# Fitting a nanobody to RsfS, swap by swap

The site on ribosomal silencing factor RsfS from Clostridia poses a mixed chemical problem. Aromatic and aliphatic side chains lie among charged groups and exposed loop backbone, so a binder must cover greasy surface without stranding polar atoms. All structures and binding effects here are computational predictions, with no experimental measurements behind them.

Target sequence: MESNQNLAEEIGRLIDSKKGDDIVILDLRGISSVADYFVIASGNSDRQVVAIADHVEDELAKHGIYSKYKDGMKTGRWVVIDYHDILVHIFHKEERDYYNLERLWNDAKKIVLTVDSKGSIHYN

Starting nanobody: QVQLQESGGGLVQAGGSLRLSCAASGNTLGILATGWYRQAPGKEREFVASINFVGITDYADSVKGRFTISRDNAKNTVYLQMNSLKPEDTAVYYCAVGFGGLSRSEYGYRYWGQGTQVTVSS

Predicted starting complex, target first:
């Protein structure tokens, strides 16, 4: 089991613990040059999006894991947190629907890992 | 791996126009944004324009109204149309791709071209 897969899964659980919605983990290894994993989720307000992002960073920092870069916190509409091989995308729900990020891979083979409302991870 | 090739640079008189192209090859799946940056001698590299995967654009104030970024997905190519060029626009222009575009930070871009020279004479 890849250590980056474990980290992506933990990020999904951290988002779930802050009531993030529609949490999807995309396994893009061998598919994308940008990252090995996307972790994608929604918040119901710009404030919740920021809170989720802060929570992910705060908890991972306790374990010595630090983001390289973070963007979008001022607006809370689309926050990106760069953990090198893992990109975390936290959207306001309106922006999630507009960008429809995961549809970029609808026509390519990929492995989708999903986290349900209990934090359990399901493989497709 | 993504490879980027800029083209369309050159020498132009003030008030003239140039169109830069950024052709992407290799594994372009997952590119969320393309940006243009420029660097004049002795200066820091600065943001010019960006376009994201849904077509939202952003422009530096210094070029707004004169430059237009556009994308041709069939050709994996992003264009920068530069009109009403000024000597201050003289620089090496770089295209870059990544997840970028949310702020104007170059750190959102993972792959960079080698650059193309634009020189605007008075």
């Amino acid at each position: 089991m890849e250590s980056n897969q474990n980290l992506a899964e933990e990020i999904g659980r951290l988002i779930d613990s802050k009531k993030g919605d529609d949490i999807v983990i995309l396994d893009l290894r061998g598919i994308s040059s940008v990252a090995d994993y996307f972790v994608i989720a929604s918040g119901n307000s710009d404030r919740q999006v920021v809170a989720i992002a802060d929570h992910v960073e705060d908890e991972l920092a306790k374990h010595g894991i630090y983001s390289k870069y973070k963007d979008g916190m001022k607006t809370g509409r689309w926050v990106v947190i760069d953990y090198h091989d893992i990109l975390v995308h936290i959207f306001h729900k309106e922006e999630r629907d507009y960008y429809n990020l995961e549809r970029l891979w609808n026509d390519a083979k990929k492995i989708v890992l999903t986290v349900d409302s209990k934090g359990s991870i399901h493989y497709n | 791996q993504v490879q980027l090739q800029e083209s369309g640079g050159g020498l132009v008189q003030a008030g003239g126009s140039l169109r830069l192209s950024c052709a992407a090859s290799g594994n372009t799946l997952g590119i969320l944004a393309t940006g243009w940056y420029r660097q004049a001698p002795g200066k820091e590299r600065e943001f010019v324009a960006s376009i994201n995967f849904v077509g939202i654009t952003d422009y530096a104030d210094s070029v707004k109204g004169r430059f237009t970024i556009s994308r041709d997905n069939a050709k994996n190519t992003v264009y920068l149309q530069m009109n009403s060029l000024k000597p201050e626009d003289t620089a090496v222009y770089y295209c870059a791709v990544g997840f970028g575009g949310l702020s104007r930070s170059e750190y959102g871009y993972r792959y960079w071209g080698q650059g193309t020279q634009v020189t605007v004479s008075s």

Numbering is sequential along each chain, rather than by an antibody scheme. Every swap is in the binder, and each design is compared with the best so far, the incumbent.

## L32Y + G108P

Introduced into the starting nanobody, L32Y + G108P produces a large predicted loss in binding. No reliable pose emerges. The original CDR1 leucine packs against target F38 and L101, where tyrosine may be too bulky or polar. Proline could also distort CDR3.

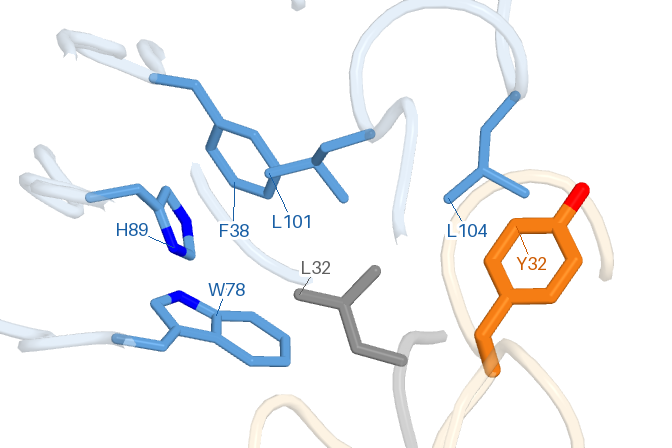
L32Y laid onto the earlier pose near target F38, W78 and L101, with the old side chain gray, the new orange and target residues blue. Throughout, dashed lines are the polar contacts of just the one model drawn; some don't hold up in repeat predictions, and the text doesn't count them.

## G108R + Y111F

The computed verdict on G108R + Y111F is sharply reduced binding, with no trustworthy pose. In CDR3, phenylalanine lacks the hydroxyl that presumably bonds to the backbone of target S33, while arginine adds bulk and charge where glycine only grazes target Y69. Either could be responsible.

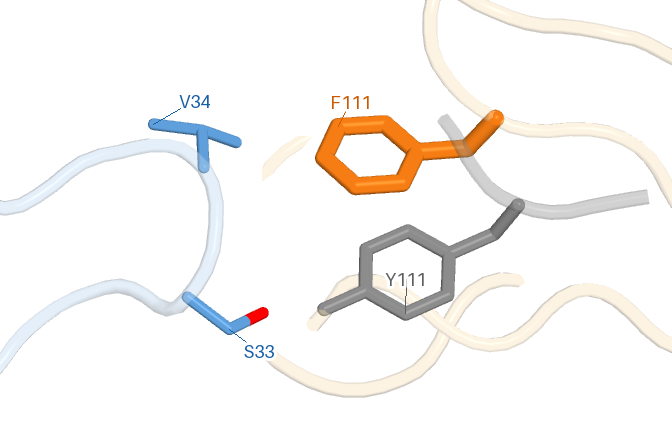
Y111F beside target S33 and V34.

## L29V + F53V + F99V + Y107F

Introduced into the binder, L29V + F53V + F99V + Y107F gives an improved predicted affinity. This design becomes the incumbent.

In CDR1, V29 keeps leucine's packing on target I31 and W105 and its backbone bond to target S32, which it now also packs against. In CDR2, V53 retains only target L104 from the phenylalanine's broad patch. In CDR3, V99 retains only target L87, and F107 still meets target Y69. Binder L32 gains target W78. Smaller side chains may let the loops settle better, though no swap is isolated.

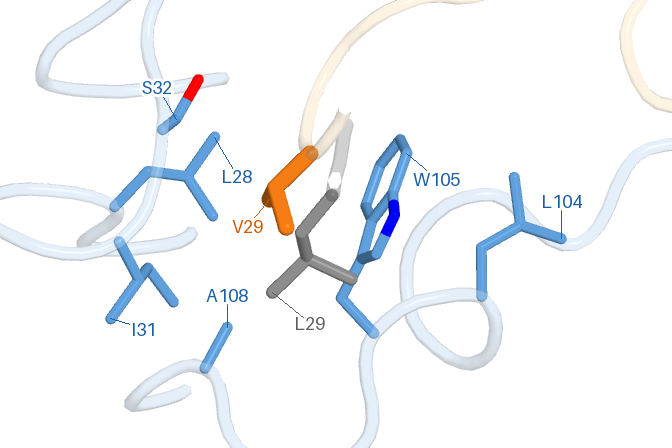
L29V among target I31, S32 and W105.

## I56G + G108F

With I56G + G108F, this binder is predicted to grip the target far worse, and its placement is uncertain. Binder I56, in CDR2, only brushes target Y98 and Y99, so lost contacts explain little. Removing one glycine and adding another may upset the loop shapes.

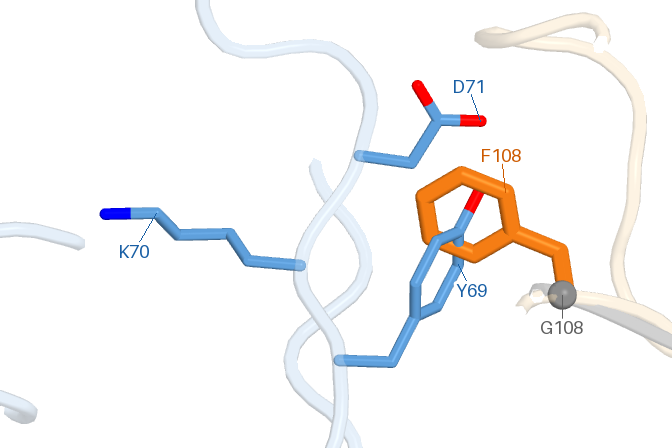
G108F laid onto the earlier pose near target Y69, K70 and D71.

## N52I + R110Q

Introduced into the incumbent, N52I + R110Q produces a steep loss in modelled binding and leaves no dependable pose. Isoleucine cannot make the hydrogen bond from CDR2's N52 to target Y99. Neutral glutamine cannot replace the salt bridge from CDR3's R110 to target D82, and may fall short of the target V34 and H84 backbone that arginine bonds to.

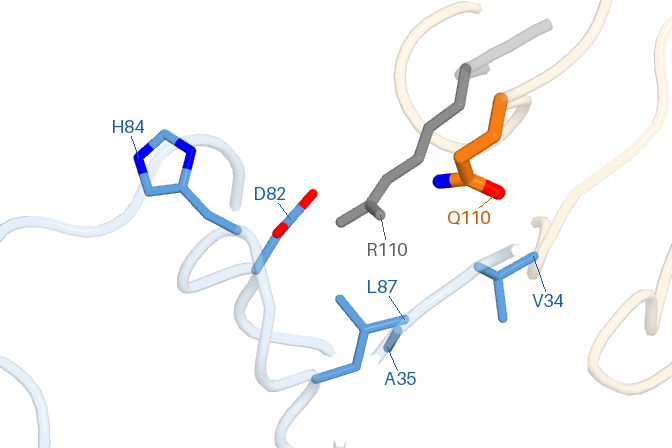
R110Q near target V34, D82 and H84.

## V54R + L102Q

The predicted verdict on V54R + L102Q is improved binding, and both swaps carry forward.

In CDR2, R54 packs on target Y98 and Y99 as valine does, and adds hydrogen bonds to their backbone. In CDR3, L102 has no steady contact in the incumbent, whereas Q102 packs on target D71 and W78 and bonds to both. Each new side chain offers a packing stem with a polar tip, which plausibly suits aromatics bordered by exposed backbone.

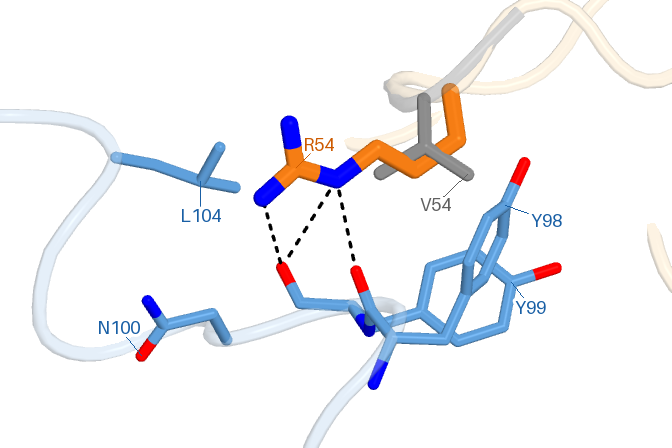
V54R against target Y98 and Y99.

## I56V + S103D

Introduced into the binder, I56V + S103D gives a computed affinity that is improved, making this the incumbent.

V56 loosens the packing on target Y98. In CDR3, D103 gives up serine's side-chain bond to target D71 but keeps the backbone bond, packs against that residue and bonds to the backbone of target G72. Binder G101 gains a backbone bond to target D71, and binder S105 meets target Y69. Better loop seating may outweigh the repulsion between neighbouring aspartates.

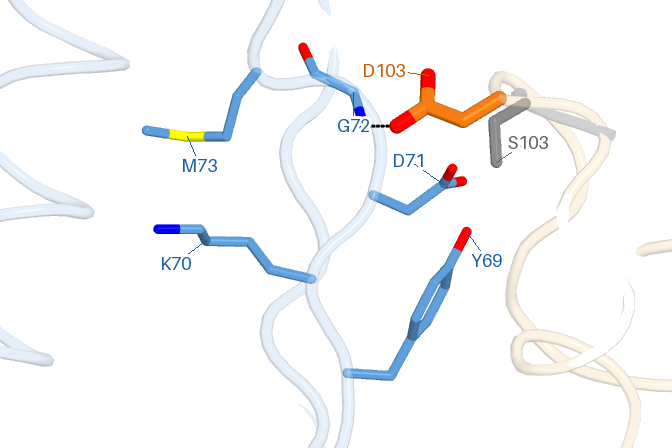
S103D beside target D71 and G72.

## V29S + R54L + G100L + G108F

With V29S + R54L + G100L + G108F, this binder is expected to grip much worse, and no convincing pose appears. Serine offers less greasy surface to target I31 and W105, and leucine cannot make arginine's bond to target Y98. Replacing CDR3 glycines near target Y69 may add strain.

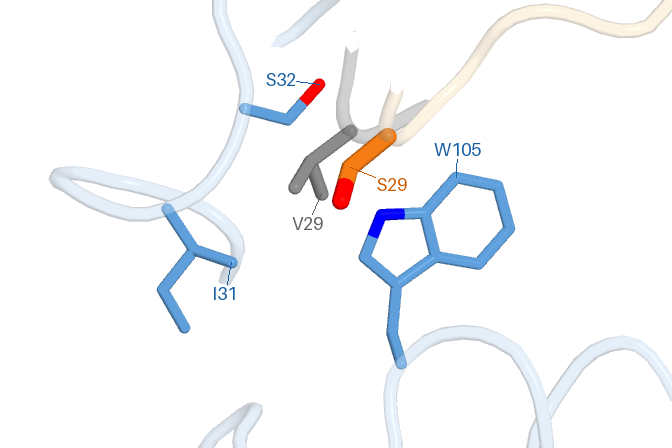
V29S near target I31, S32 and W105.

## V29K + S105M

Introduced into the incumbent, V29K + S105M produces a heavy predicted loss in binding, without a credible pose. Lysine brings charge to valine's hydrophobic spot by target I31 and W105. Methionine may crowd target Y69, where serine already packs.

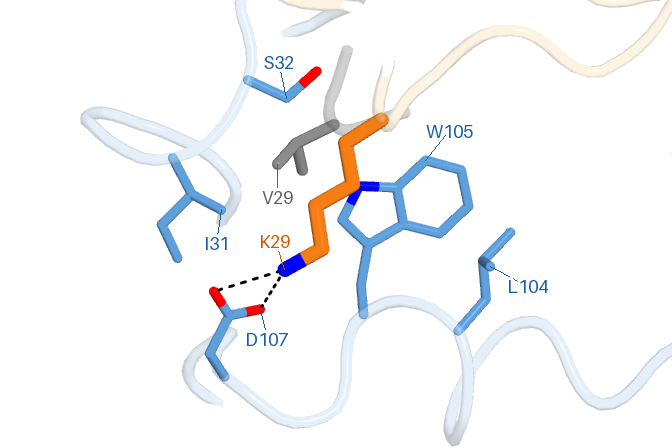
V29K near target I31, S32 and W105.

## V29F + D103S

The modelled verdict on V29F + D103S is greatly reduced binding, in a different pose. F29 leaves valine's partners for target R103, while binder S103 bonds to target D71 but loses target G72. Since serine serves in earlier incumbents, the bulky ring is the likelier cause of the shift.

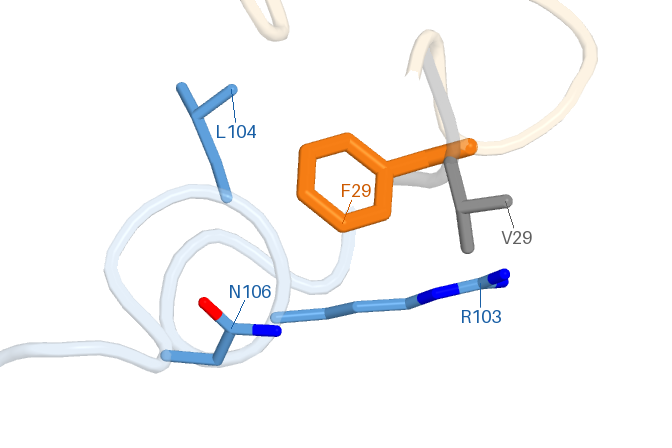
V29F near target R103 and L104, with the old binder laid onto the new pose.

## R54F + V99L + G100I + F107Y

Introduced into the binder, R54F + V99L + G100I + F107Y gives a predicted affinity that is badly compromised.

Yet packing spreads. F54 reaches target W78, L101 and L104, L99 adds target D82, I100 covers target D71, W78 and V80, and Y107 stays on target Y69. Meanwhile, the hydrogen bonds from binder positions 52, 54 and 101 vanish, as does binder L32's contact with target W78. The added bulk seems to displace more useful interactions.

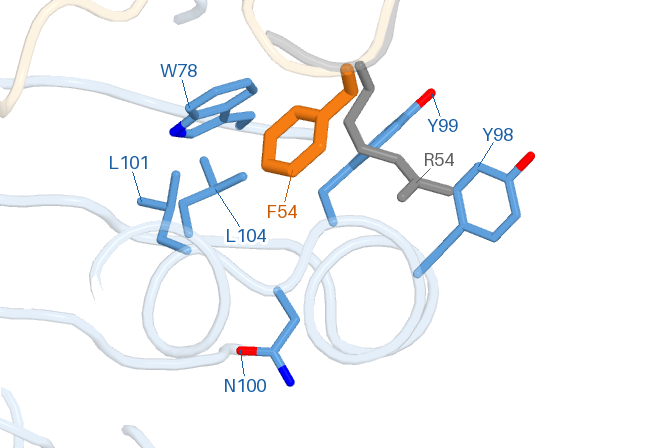
R54F among target W78, Y98, Y99 and L104.

## R54V + Q102G

With R54V + Q102G, this binder grips far worse in the prediction. Valine still packs on target Y98 and Y99 but forms no hydrogen bond. Glycine loses target W78 and hardly reaches target D71, and binder D103 releases target G72. This supports the value of the arginine and glutamine together, without separating them.

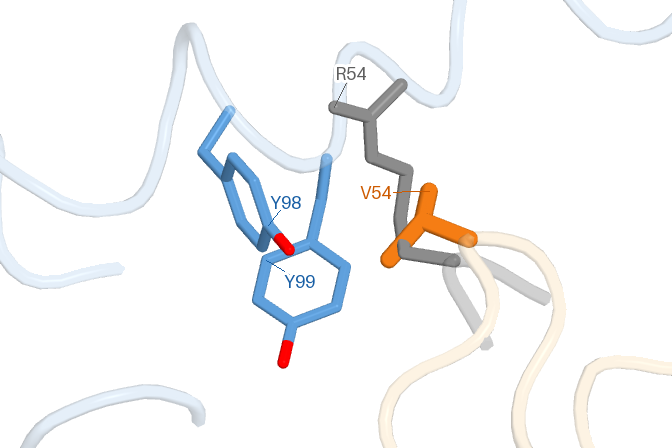
R54V beside target Y98 and Y99.

## G30T + L32V + V53A + V99L

Introduced into the incumbent, G30T + L32V + V53A + V99L produces a large computed loss in binding, and the pose is unresolved. Shortening positions 32 and 53 may weaken packing on target W78, L101, L104 and W105. Threonine and leucine add bulk near target V34 and L87, respectively.

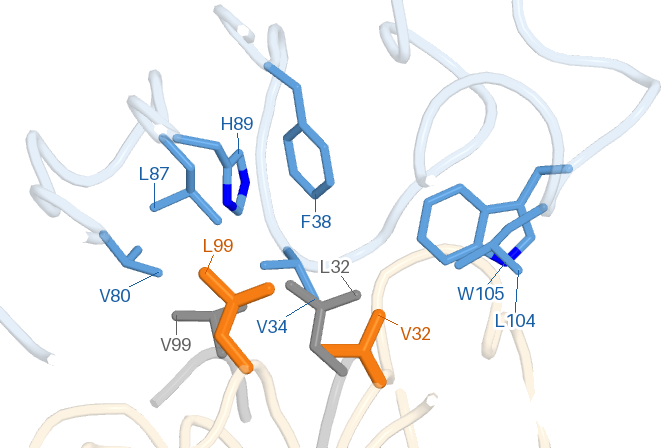
V99L and L32V laid onto the earlier pose near target F38, L87 and W105.

## I31V + L32F

The expected verdict on I31V + L32F is much weaker binding, with no reliable pose. Valine trims the CDR1 side chain resting on target V34, while phenylalanine may overfill leucine's space among target W78, L101 and W105. Larger and smaller replacements for L32 both accompany losses, suggesting a close fit, though neither is tested alone.

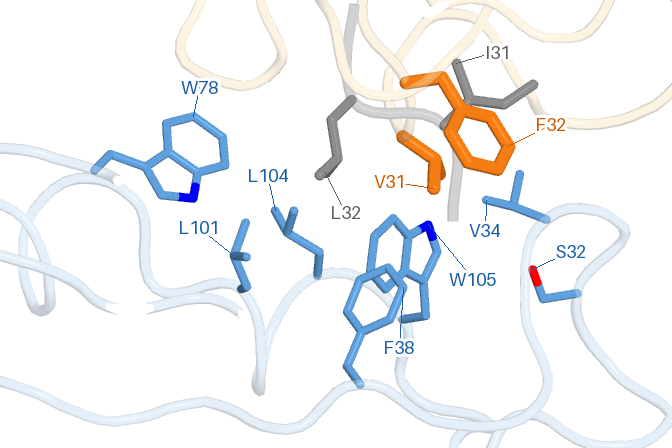
L32F and I31V laid onto the earlier pose near target V34, W78 and W105.

## V29I + V53A + V99I + R110Y

Introduced into the binder, V29I + V53A + V99I + R110Y gives a severely compromised modelled affinity and no settled pose. The aliphatic swaps alter the fit against target W105, L104 and L87. Tyrosine removes a positive charge near target K68, but also the salt bridge to target D82, probably the greater cost.

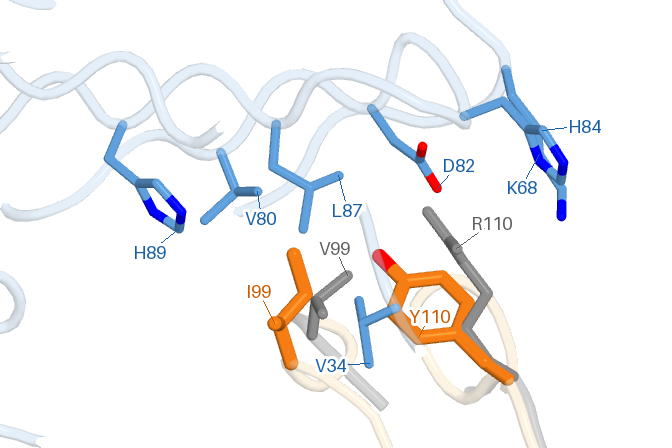
R110Y and V99I laid onto the earlier pose near target K68, D82 and L87.

## N27K + Y111G

With N27K + Y111G, this binder is predicted to grip far worse. In CDR1, K27 abandons asparagine's bonds to target I31 and S33 for the backbone of target L104, and G111 loses target S33 too. Binder V99 gains target V80, but binder Q102 and D103 lose packing, suggesting that releasing this target loop unsettles distant contacts.

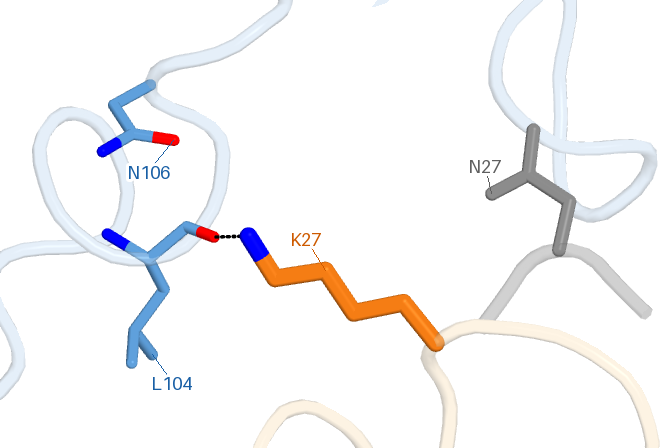
N27K near target L104 and N106, with the old binder laid onto the new pose.

## The resulting nanobody

The best design carries L29V + F53V + V54R + I56V + F99V + L102Q + S103D + Y107F. It is predicted to bind far better than the start, with a confidently modelled interface.

Final sequence: QVQLQESGGGLVQAGGSLRLSCAASGNTVGILATGWYRQAPGKEREFVASINVRGVTDYADSVKGRFTISRDNAKNTVYLQMNSLKPEDTAVYYCAVGVGGQDRSEFGYRYWGQGTQVTVSS

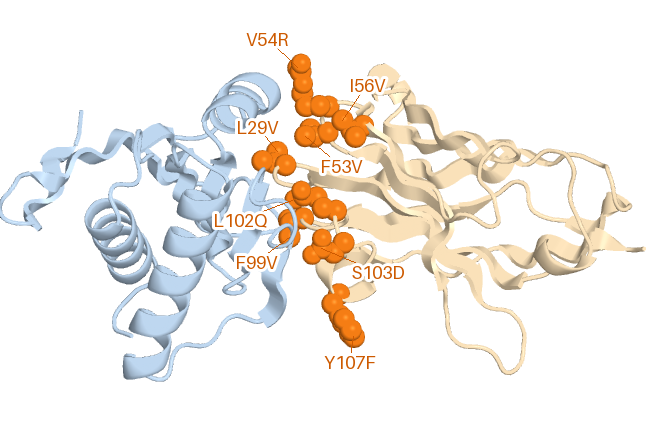
The final complex, with the target pale blue, the binder pale orange and the changed side chains as orange spheres.

## What this target wants

The predictions favor modest aliphatic side chains on the hydrophobic surface: binder V29 on target I31 and W105, L32 on target W78, L101 and W105, V53 on target L104, and V99 on target L87. Binder F107 supplies a ring against target Y69.

Around these, they favor polar groups that reach target backbone. Binder N27 and Y111 hold the loop around target S33, N52 and R54 engage the target's Y98 and Y99 patch, and G101, Q102 and D103 clasp target D71 and its surroundings. Binder R110 adds the salt bridge to target D82.

Because swaps always come in groups, the warnings about individual positions remain inferences. The predictions disfavor aromatics at binder positions 29 and 32, replacing the glycines at 100 and 108, removing the charge at 110, and trading hydrogen bonds for extra hydrophobic bulk.